The target is a DNA (cytosine-5-)-methyltransferase from Eubacteriales, or possibly a single domain of that enzyme. Its binding site spans helix, loop and strand, and mixes aromatic side chains with charged ones.

Target sequence: MLVAENVRGFDKLEKNAELFKVFLKNFYNAWGLEARETIKPISVKYVKEKGGNPYLRFDYEMYGKKEWLHVTGSGTWY

The binder is a nanobody of 119 residues, starting from this sequence: QVKLQESGGGLVQPGGSLRLSCASSVPVSGLHFMGWYRQAPGKQRELVAGIFKSGSTAYADSVKGRFTISRDDAKNTVFLQMNSLTTEDTAVYYCNAHEFIDGEGTEYWGQGTQVTVSS

Co-folded model of the target and the binder:
């Protein structure tokens, strides 16, 4: 079970907190049972790069490997 | 639907090598994760090796240094090169893939290919 409030950086998301809660639930449920048991959230933060749309950066670990994703304002990720 | 087809299994002597292939009906470059799992009789299925869309790879400790996973985007195929095989590697090897489309995740499995390491 993943708890969004426990992810480092959650308390700085302000109005984006609800977006992250929805994302994390959906992300966890998108994986098969074996894979989801290996997921370890690392951090989340708001990002706005030059020339780019804003997003949340979600860093996590799966199968012992560090990965990250863009979480968009529509609730999808890539 | 994504269809995965494994090939390359067979009988091999200890110390030998095999190369497993997993052909995908869709571009493998778009799949978030592809992996090889194995299951020996009476044991739980376990991850052997995986490759993320980013190119990052993960390996079970028991195969590190002996097995290499790779991806050929032009052939829509993921390979598992297995070297220095031992009888402990005997199992059915399954190809697995994950994709995300519009925030929806789907998992796919192949039918499996038998690898037998025996004198």
């Amino acid at each position: 079970m993943l708890v969004a409030e426990n992810v480092r950086g959650f308390d700085k998301l302000e109005k984006n907190a609800e977006l992250f809660k929805v994302f994390l639930k959906n992300f966890y449920n998108a994986w098969g049972l074996e894979a989801r048991e290996t997921i370890k959230p690392i951090s989340v933060k708001y990002v706005k790069e030059k020339g780019g749309n804003p997003y949340l950066r979600f860093d996590y670990e799966m199968y012992g490997k560090k990965e990250w994703l863009h979480v968009t304002g529509s609730g999808t990720w890539y | 639907q994504v269809k995965l087809q494994e090939s390359g299994g067979g009988l091999v002597q200890p110390g030998g090598s095999l190369r497993l292939s997993c052909a995908s009906s869709v571009p493998v470059s778009g799949l978030h994760f592809m992996g090889w799992y194995r299951q020996a009789p009476g044991k739980q299925r376990e991850l052997v090796a995986g490759i993320f869309k980013s190119g990052s790879t993960a390996y079970a400790d028991s195969v590190k240094g002996r097995f290499t996973i790779s991806r050929d985007d032009a052939k829509n195929t993921v390979f598992l090169q297995m070297n220095s095989l031992t009888t402990e590697d005997t199992a059915v090897y399954y190809c697995n893939a994950h994709e995300f489309i519009d925030g929806e995740g789907t998992e796919y499995w192949g039918q499996g290919t038998q690898v037998t390491v025996s004198s």

In the starting complex, the binder's CDR1 and CDR3 loops meet around target Trp31, while CDR2 lies against target Met62, Lys65 and Glu67. The binder's framework reaches target Tyr63 and Glu34. All structures and binding effects here are computed by a model, not measured. Each mutant carries substitutions in the binder and is compared with the baseline, the best design so far, from which it is made.

## Mutant 1: positions 100 and 106

The predicted verdict on Phe100→Asp + Thr106→Gly is greatly reduced binding. In the baseline, Phe100 of CDR3 rests against target Ala30, Trp31 and Trp77, while Thr106 has no steady partner. The mutant cannot be placed reliably, so its contacts are unknown. Burying a carboxylate among tryptophans is probably costly, though glycine may also loosen the loop. Neither substitution is kept.

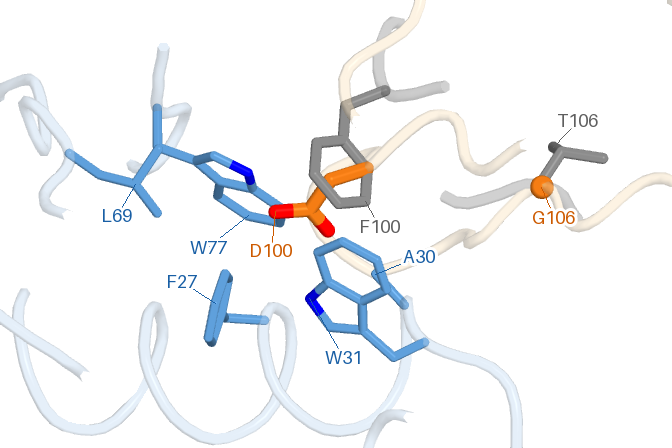
Phe100→Asp + Thr106→Gly laid onto the baseline pose, with old side chains gray, new ones orange, and target residues, including Ala30, Trp31 and Trp77, blue. In every panel, a dashed line is a polar contact in that particular model; the text follows the consensus of the predictions, so the two can differ.

## Mutant 2: positions 98, 100 and 107

If the binder is edited by His98→Val + Phe100→Met + Glu107→Gln, it is predicted to bind less strongly. Binder His98 and Phe100 both press rings against target Trp31, and Glu107 grazes target Gly32. Valine and methionine are hydrophobic but lack flat faces, which may matter beside a tryptophan. No dependable pose emerges to test that idea, and the baseline stands.

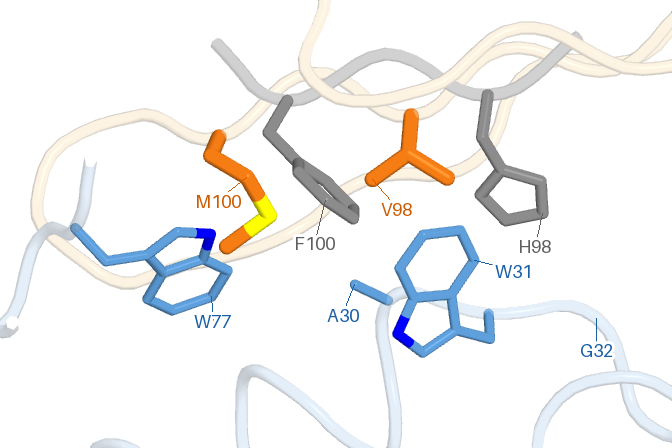
His98→Val + Phe100→Met beside target Ala30, Trp31, Gly32 and Trp77.

## Mutant 3: positions 100 and 105

What is modeled here is Phe100→Leu + Gly105→Ser, and it appears to impair binding. The new geometry is uncertain. Leucine may cover target Trp31 and Trp77 less well than phenylalanine does, while serine adds a side chain where binder Gly105 skims target Ala30. Either could be responsible, and both are dropped.

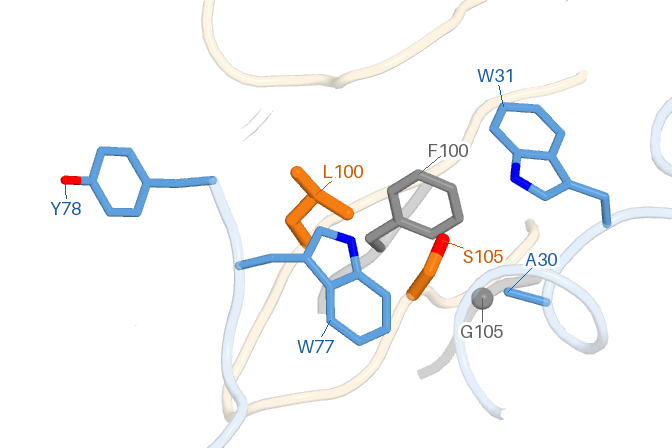
Phe100→Leu + Gly105→Ser near target Ala30, Trp31 and Trp77.

## Mutant 4: positions 100 and 107

The mutant Phe100→Ile + Glu107→Ala is classified by the model as affinity-reducing. Isoleucine branches close to the backbone and may fit poorly where the ring meets target Trp31 and Trp77; alanine shortens a residue that only brushes target Gly32. The complex is unresolved, but hydrophobicity alone may be insufficient at binder position 100. The starting design remains the baseline.

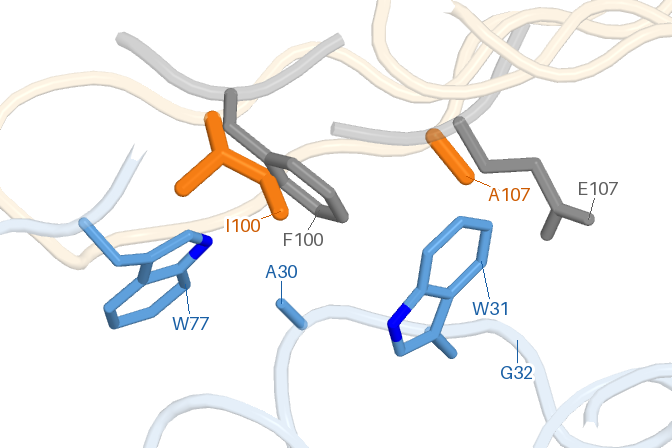
Phe100→Ile + Glu107→Ala with target Ala30, Trp31, Gly32 and Trp77.

## Mutant 5: positions 56, 57 and 105

The computed verdict on Ser56→Val + Thr57→Ser + Gly105→Asp is reduced binding. In CDR2, Ser56 hydrogen-bonds to target Glu67, and Thr57 makes a backbone hydrogen bond with target Lys65. Serine could preserve a backbone bond, but valine has no hydroxyl to offer the glutamate. Aspartate also brings charge near target Ala30. Without a trustworthy pose these remain possible causes, and nothing is carried forward.

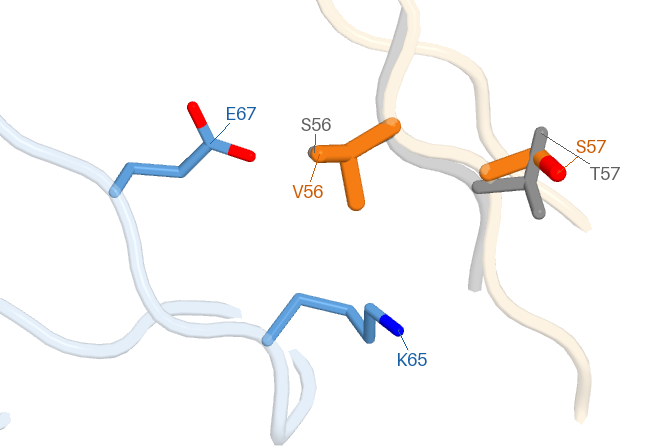
Ser56→Val + Thr57→Ser laid onto the baseline pose beside target Lys65 and Glu67.

## Mutant 6: positions 33, 52 and 103

With Phe33→Met + Phe52→Leu + Gly103→Phe, the binder is expected to bind much less strongly. Phe33 of CDR1 sits against target Trp31 and Tyr63, and Phe52 of CDR2 covers target Met62, Lys65 and Glu67. Removing both rings plausibly weakens packing, while the new ring may crowd target Thr76 and Trp77. The model settles on no clear arrangement, and the mutant is discarded.

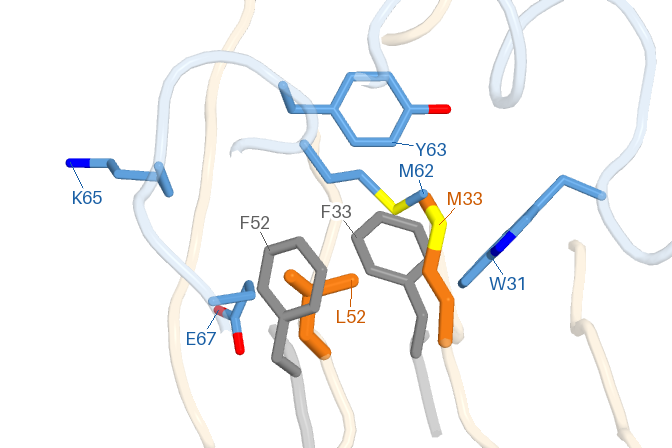
Phe33→Met + Phe52→Leu among target Trp31, Met62, Tyr63, Lys65 and Glu67.

## Mutant 7: positions 58, 102 and 105

Modeled in this case is Ala58→Glu + Asp102→Asn + Gly105→Ile, which appears to impair binding severely. Binder Ala58 nestles against target Lys65, while Asp102 and Gly105 lightly touch target Thr76 and Ala30, respectively. Glutamate could in principle pair with the lysine, but both it and isoleucine need more room than the residues they replace. Their placement is uncertain, and the baseline is unchanged.

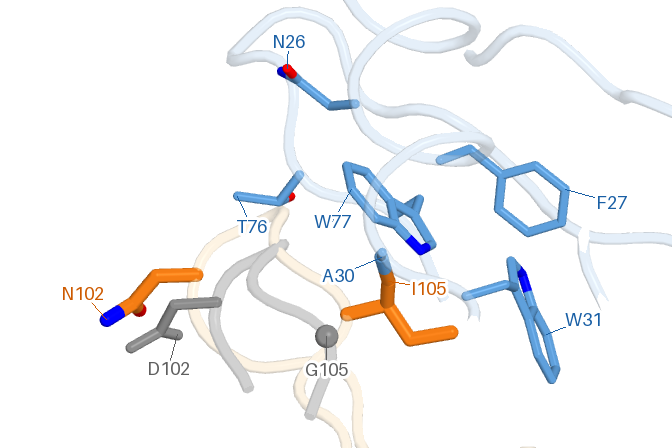
Asp102→Asn + Gly105→Ile near target Ala30, Trp31, Thr76 and Trp77.

## Mutant 8: positions 57 and 103

For Thr57→Glu + Gly103→Tyr, the predicted classification is affinity-enhancing. Binder Gly103 only grazes target Thr76 and Trp77, whereas Tyr103 lies against target Gly75 and hydrogen-bonds to the backbone of target Ser74. Binder Glu57 loses the backbone bond with target Lys65 and keeps only a faint contact. The tyrosine's reach seems the likelier source of the gain, although it is not tested alone. Both substitutions enter the baseline.

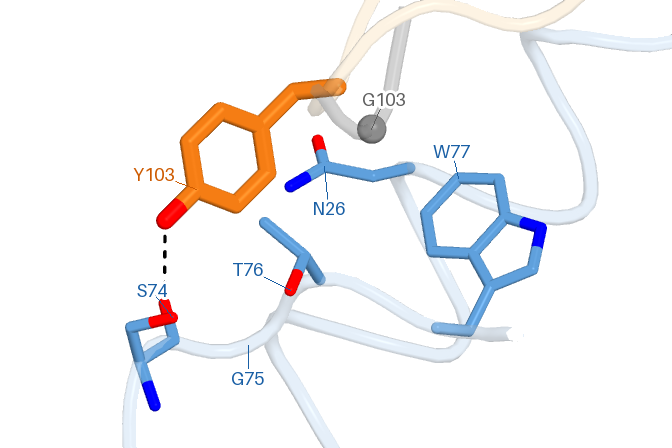
Gly103→Tyr beside target Ser74, Gly75, Thr76 and Trp77.

## Mutant 9: positions 57, 100 and 102

The predicted verdict on Glu57→Thr + Phe100→His + Asp102→Gly is improved binding. Like phenylalanine, His100 sets a ring against target Trp31 and Trp77. It also contacts target Ala30 and hydrogen-bonds to that residue's backbone and to target Trp77, which suggests that a polar ring suits this spot.

Binder Gly102 brushes target Thr76 and Trp77, where aspartate has no steady contact, and the restored Thr57 remains only loosely in touch with target Lys65. Histidine offers the most visible explanation, but the credit cannot be divided. All three substitutions are carried forward.

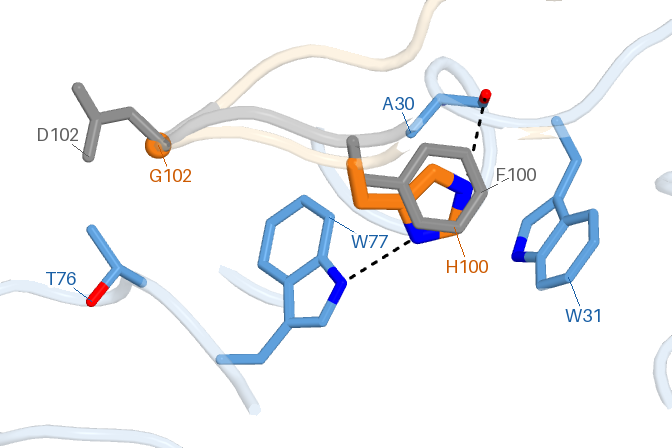
Phe100→His + Asp102→Gly with target Ala30, Trp31, Thr76 and Trp77.

## Mutant 10: positions 33 and 105

If the baseline is edited by Phe33→Tyr + Gly105→Ser, it is predicted to bind far less strongly. Binder Phe33 packs against target Trp31 and Tyr63, where an added hydroxyl might lack room or a partner. Serine might instead restrict CDR3 near target Ala30. No reliable structure distinguishes these possibilities, and neither substitution is kept.

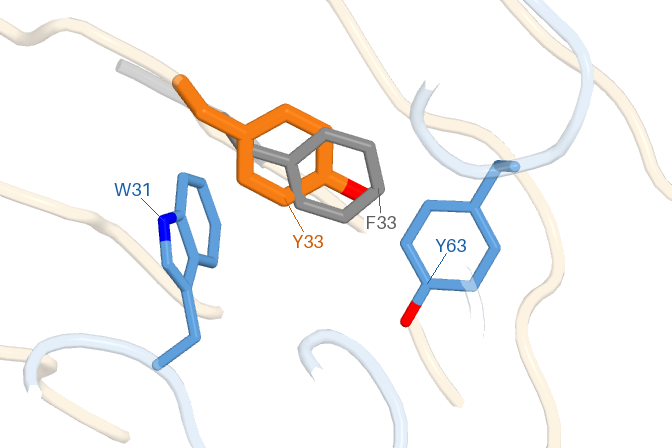
Phe33→Tyr beside target Trp31 and Tyr63.

## Mutant 11: positions 32 and 103

What is modeled here is His32→Arg + Tyr103→Gly, and it appears to enhance binding. In this baseline, His32 of CDR1 scarcely reaches target Trp31. Arg32 packs against it, and arginine's long chain and flat cationic tip generally suit an indole ring.

Restoring binder Gly103 gives up the hydrogen bond to target Ser74 and the packing along target Ser74, Gly75 and Thr76, leaving only light contacts. Arginine may outweigh that loss, or tyrosine may be less useful now that CDR3 has changed around it. The pair becomes part of the baseline.

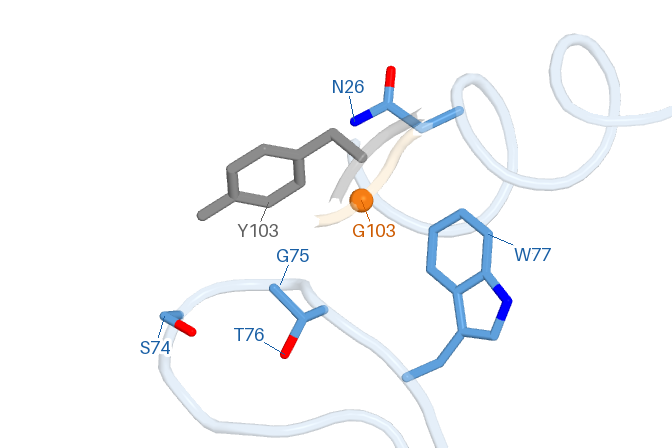
Tyr103→Gly near target Asn26, Ser74, Gly75, Thr76 and Trp77.

## Mutant 12: positions 57 and 107

The model classifies Thr57→Val + Glu107→Leu as strongly affinity-reducing. Leucine removes a like-charge pairing with target Glu34 and grazes target Ala30, Trp31 and Gly32, while valine, like threonine, hardly touches target Lys65. Elsewhere, binder Arg32 gains contact with target Leu69, but binder His100 loses its packing against target Ala30 and Trp31 and its bond to the Ala30 backbone. Disturbing His100 may cost more than relieving the repulsion gains. The baseline stands.

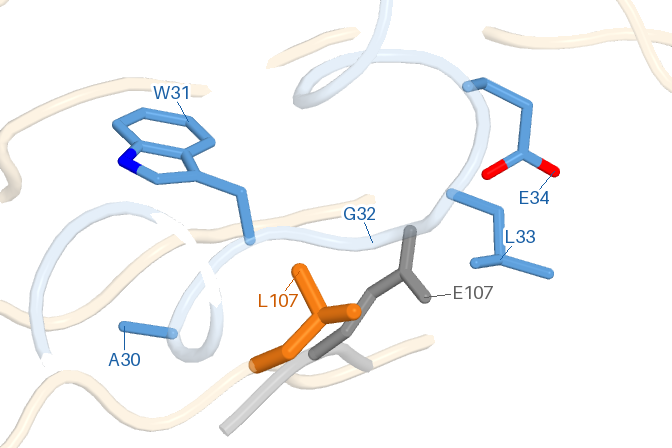
Glu107→Leu beside target Ala30, Trp31, Gly32 and Glu34.

## Mutant 13: positions 54 and 56

The computed verdict on Ser54→Thr + Ser56→Asp is sharply reduced binding. Both binder serines hydrogen-bond to target Glu67 in the baseline. Afterward, Thr54 only brushes it despite retaining a hydroxyl, and Asp56 has no stable target contact. The lost bonds, together with an acid placed near another acid, probably explain the decline. The serines stay.

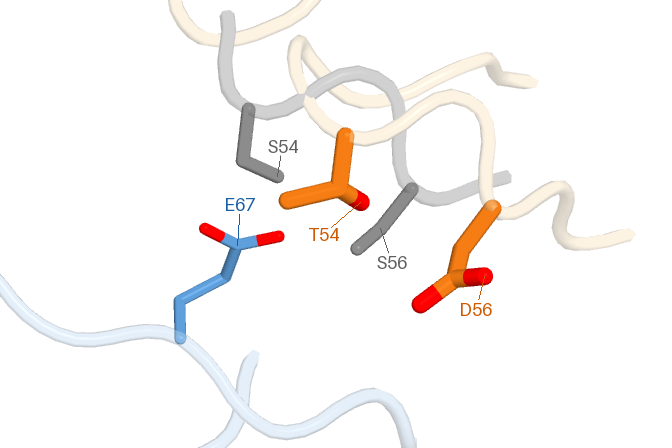
Ser54→Thr + Ser56→Asp with target Glu67.

## Mutant 14: positions 33, 100 and 102

Given Phe33→Tyr + His100→Asn + Gly102→Leu, the binder is expected to bind much more weakly. Asparagine can form hydrogen bonds but lacks the ring that His100 lays against target Trp31 and Trp77. Leucine adds bulk near target Thr76, and tyrosine again brings a hydroxyl toward target Trp31 and Tyr63. With the pose unresolved, no single cause can be named. None is retained.

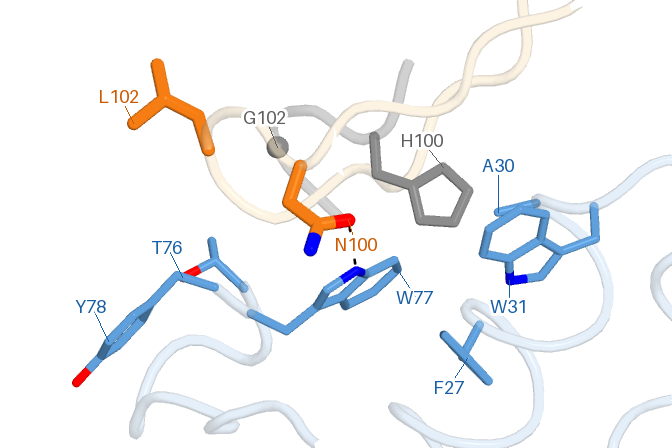
His100→Asn + Gly102→Leu near target Ala30, Trp31, Thr76 and Trp77.

## Mutant 15: positions 52, 54 and 100

When Phe52→Ile + Ser54→Asn + His100→Tyr is modeled, it appears to impair binding greatly. The binder adopts a different pose. Ile52 moves from target Met62, Lys65 and Glu67 to target Trp31 and Tyr63, and Asn54 meets target Tyr63 instead of bonding to Glu67. Binder Tyr100 leaves the histidine's site, bonds to target Asp59 and rests on target Lys66, Glu67 and Trp68. These new contacts apparently fail to replace the old ones, and the mutant is dropped.

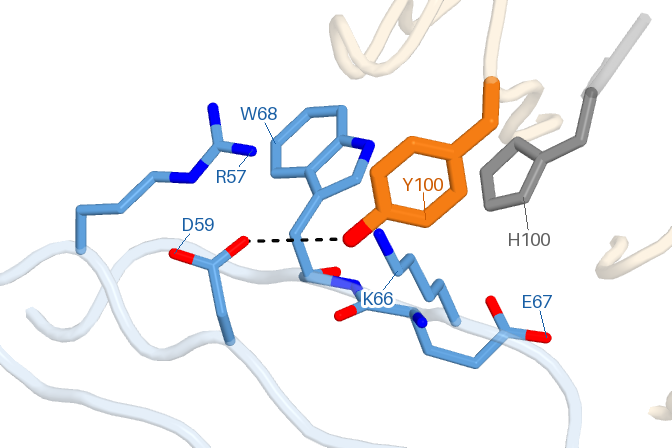
His100→Tyr, with the old binder laid onto the new pose, near target Asp59, Lys66, Glu67 and Trp68.

## Mutant 16: positions 54, 57 and 105

For Ser54→Lys + Thr57→Trp + Gly105→Phe, the computed classification is strongly affinity-reducing. Lysine complements the charge of target Glu67 but may be too long to replace serine's short hydrogen bond. The large rings arrive where the binder only skims target Lys65 and Ala30. Crowding is plausible, though no credible pose confirms it, and the baseline is kept.

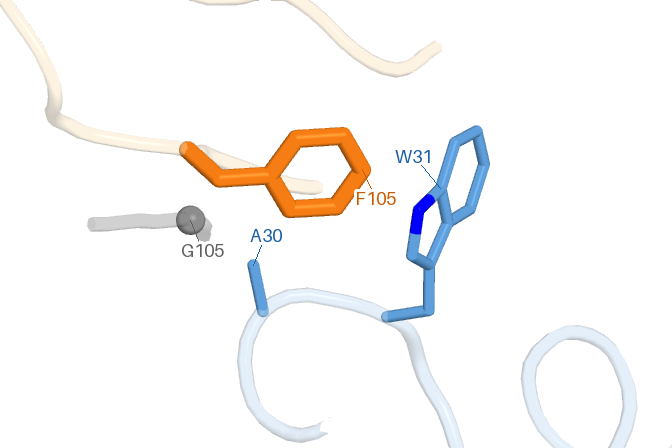
Gly105→Phe beside target Ala30 and Trp31.

## Mutant 17: positions 52, 103 and 105

The predicted verdict on Phe52→Asp + Gly103→Lys + Gly105→Ile is much weaker binding. Aspartate removes the ring covering target Met62 and Lys65 and puts negative charge near target Glu67. CDR3 also loses glycines that may let it bend past target Thr76 and Ala30. The resulting contacts cannot be assigned, and these substitutions are set aside.

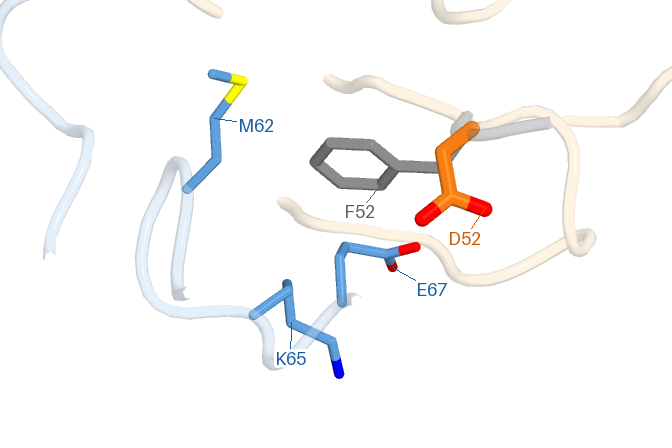
Phe52→Asp laid onto the baseline pose beside target Met62, Lys65 and Glu67.

## Mutant 18: positions 52 and 56

If the binder receives Phe52→Tyr + Ser56→Tyr, it is predicted to bind far less strongly. Position 52 keeps a ring and position 56 a hydroxyl, but that hydroxyl now sits much farther from the backbone and may overshoot target Glu67. The tyrosines may also crowd each other near target Lys65. The model finds no convincing placement, and the baseline holds.

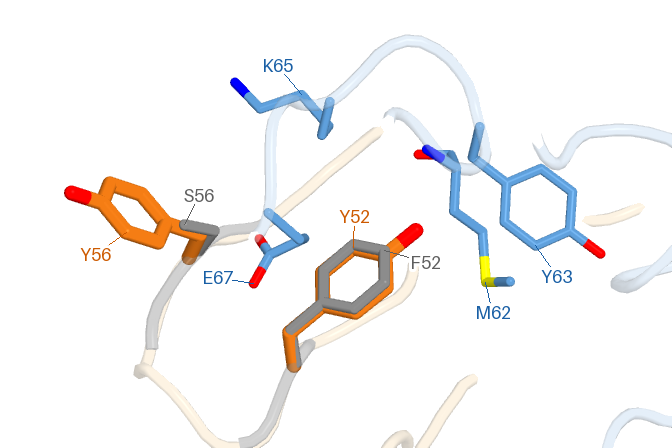
Phe52→Tyr + Ser56→Tyr laid onto the baseline pose near target Met62, Tyr63, Lys65 and Glu67.

## Mutant 19: positions 103 and 105

Modeled here is Gly103→Ser + Gly105→Asn, which appears to impair binding severely. Ser103 makes firmer contact with target Thr76, while Asn105 loses touch with target Ala30. Elsewhere, binder Arg32 gains packing with target Leu69, and binder Ser56 and Thr57 engage target Lys65. However, hydrogen bonds disappear between binder Ser56 and target Glu67, and from binder His98 and His100 to the target backbone at Gly32 and Ala30. The glycines may allow a seating that supports those bonds, and both are retained.

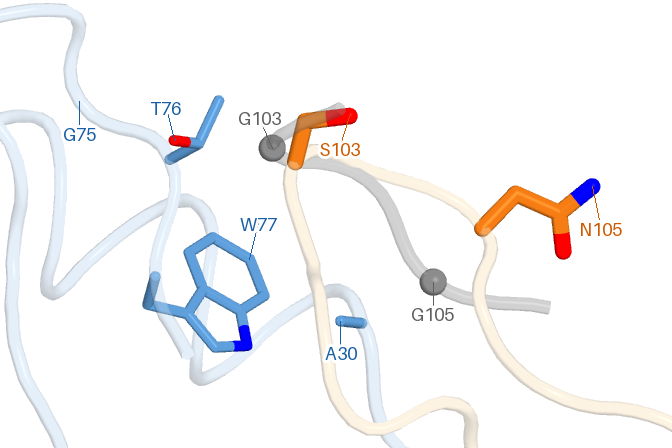
Gly103→Ser + Gly105→Asn with target Ala30, Gly75, Thr76 and Trp77.

## The resulting design

The best design overall is mutant 11, predicted to bind far better than the start. Because binder positions 57 and 103 return to their original residues, its net change is His32→Arg + Phe100→His + Asp102→Gly.

Final sequence: QVKLQESGGGLVQPGGSLRLSCASSVPVSGLRFMGWYRQAPGKQRELVAGIFKSGSTAYADSVKGRFTISRDDAKNTVFLQMNSLTTEDTAVYYCNAHEHIGGEGTEYWGQGTQVTVSS

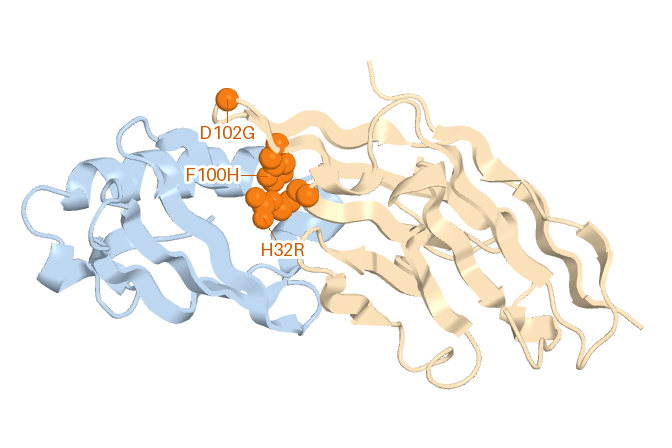
The whole final complex, with the target pale blue, the binder pale orange, and side chains that differ from the start as orange spheres.

## What this target wants from a binder

The predictions favor flat side chains around target Trp31, supplied by binder Arg32, Phe33, His98 and His100. At position 100, they favor a compact ring that can both pack and hydrogen-bond with target Ala30 and Trp77. In CDR2, the preferred arrangement is Phe52 across target Met62, Lys65 and Glu67, small hydroxyl donors at 54 and 56 for the glutamate, and Ala58 against the lysine. In the binder's framework, Tyr37 and Leu47 meet target Tyr63, and Arg45 forms a salt bridge with target Glu34, though no mutant tests these positions.

Since every mutant combines substitutions, preferences at single positions remain inferences. With that caution, the predictions argue against acids at binder positions 52, 56 and 100, against trading the interface rings for nonaromatic side chains, and against assuming that tyrosine can stand in for Phe33 or Phe52. They favor a glycine-rich CDR3: position 103 accepts tyrosine in some settings, but every mutant that replaces Gly105 fares worse. Above all, they disfavor gaining packing or relieving a charge repulsion at the expense of the hydrogen bonds to target Glu67 and the target backbone around Trp31.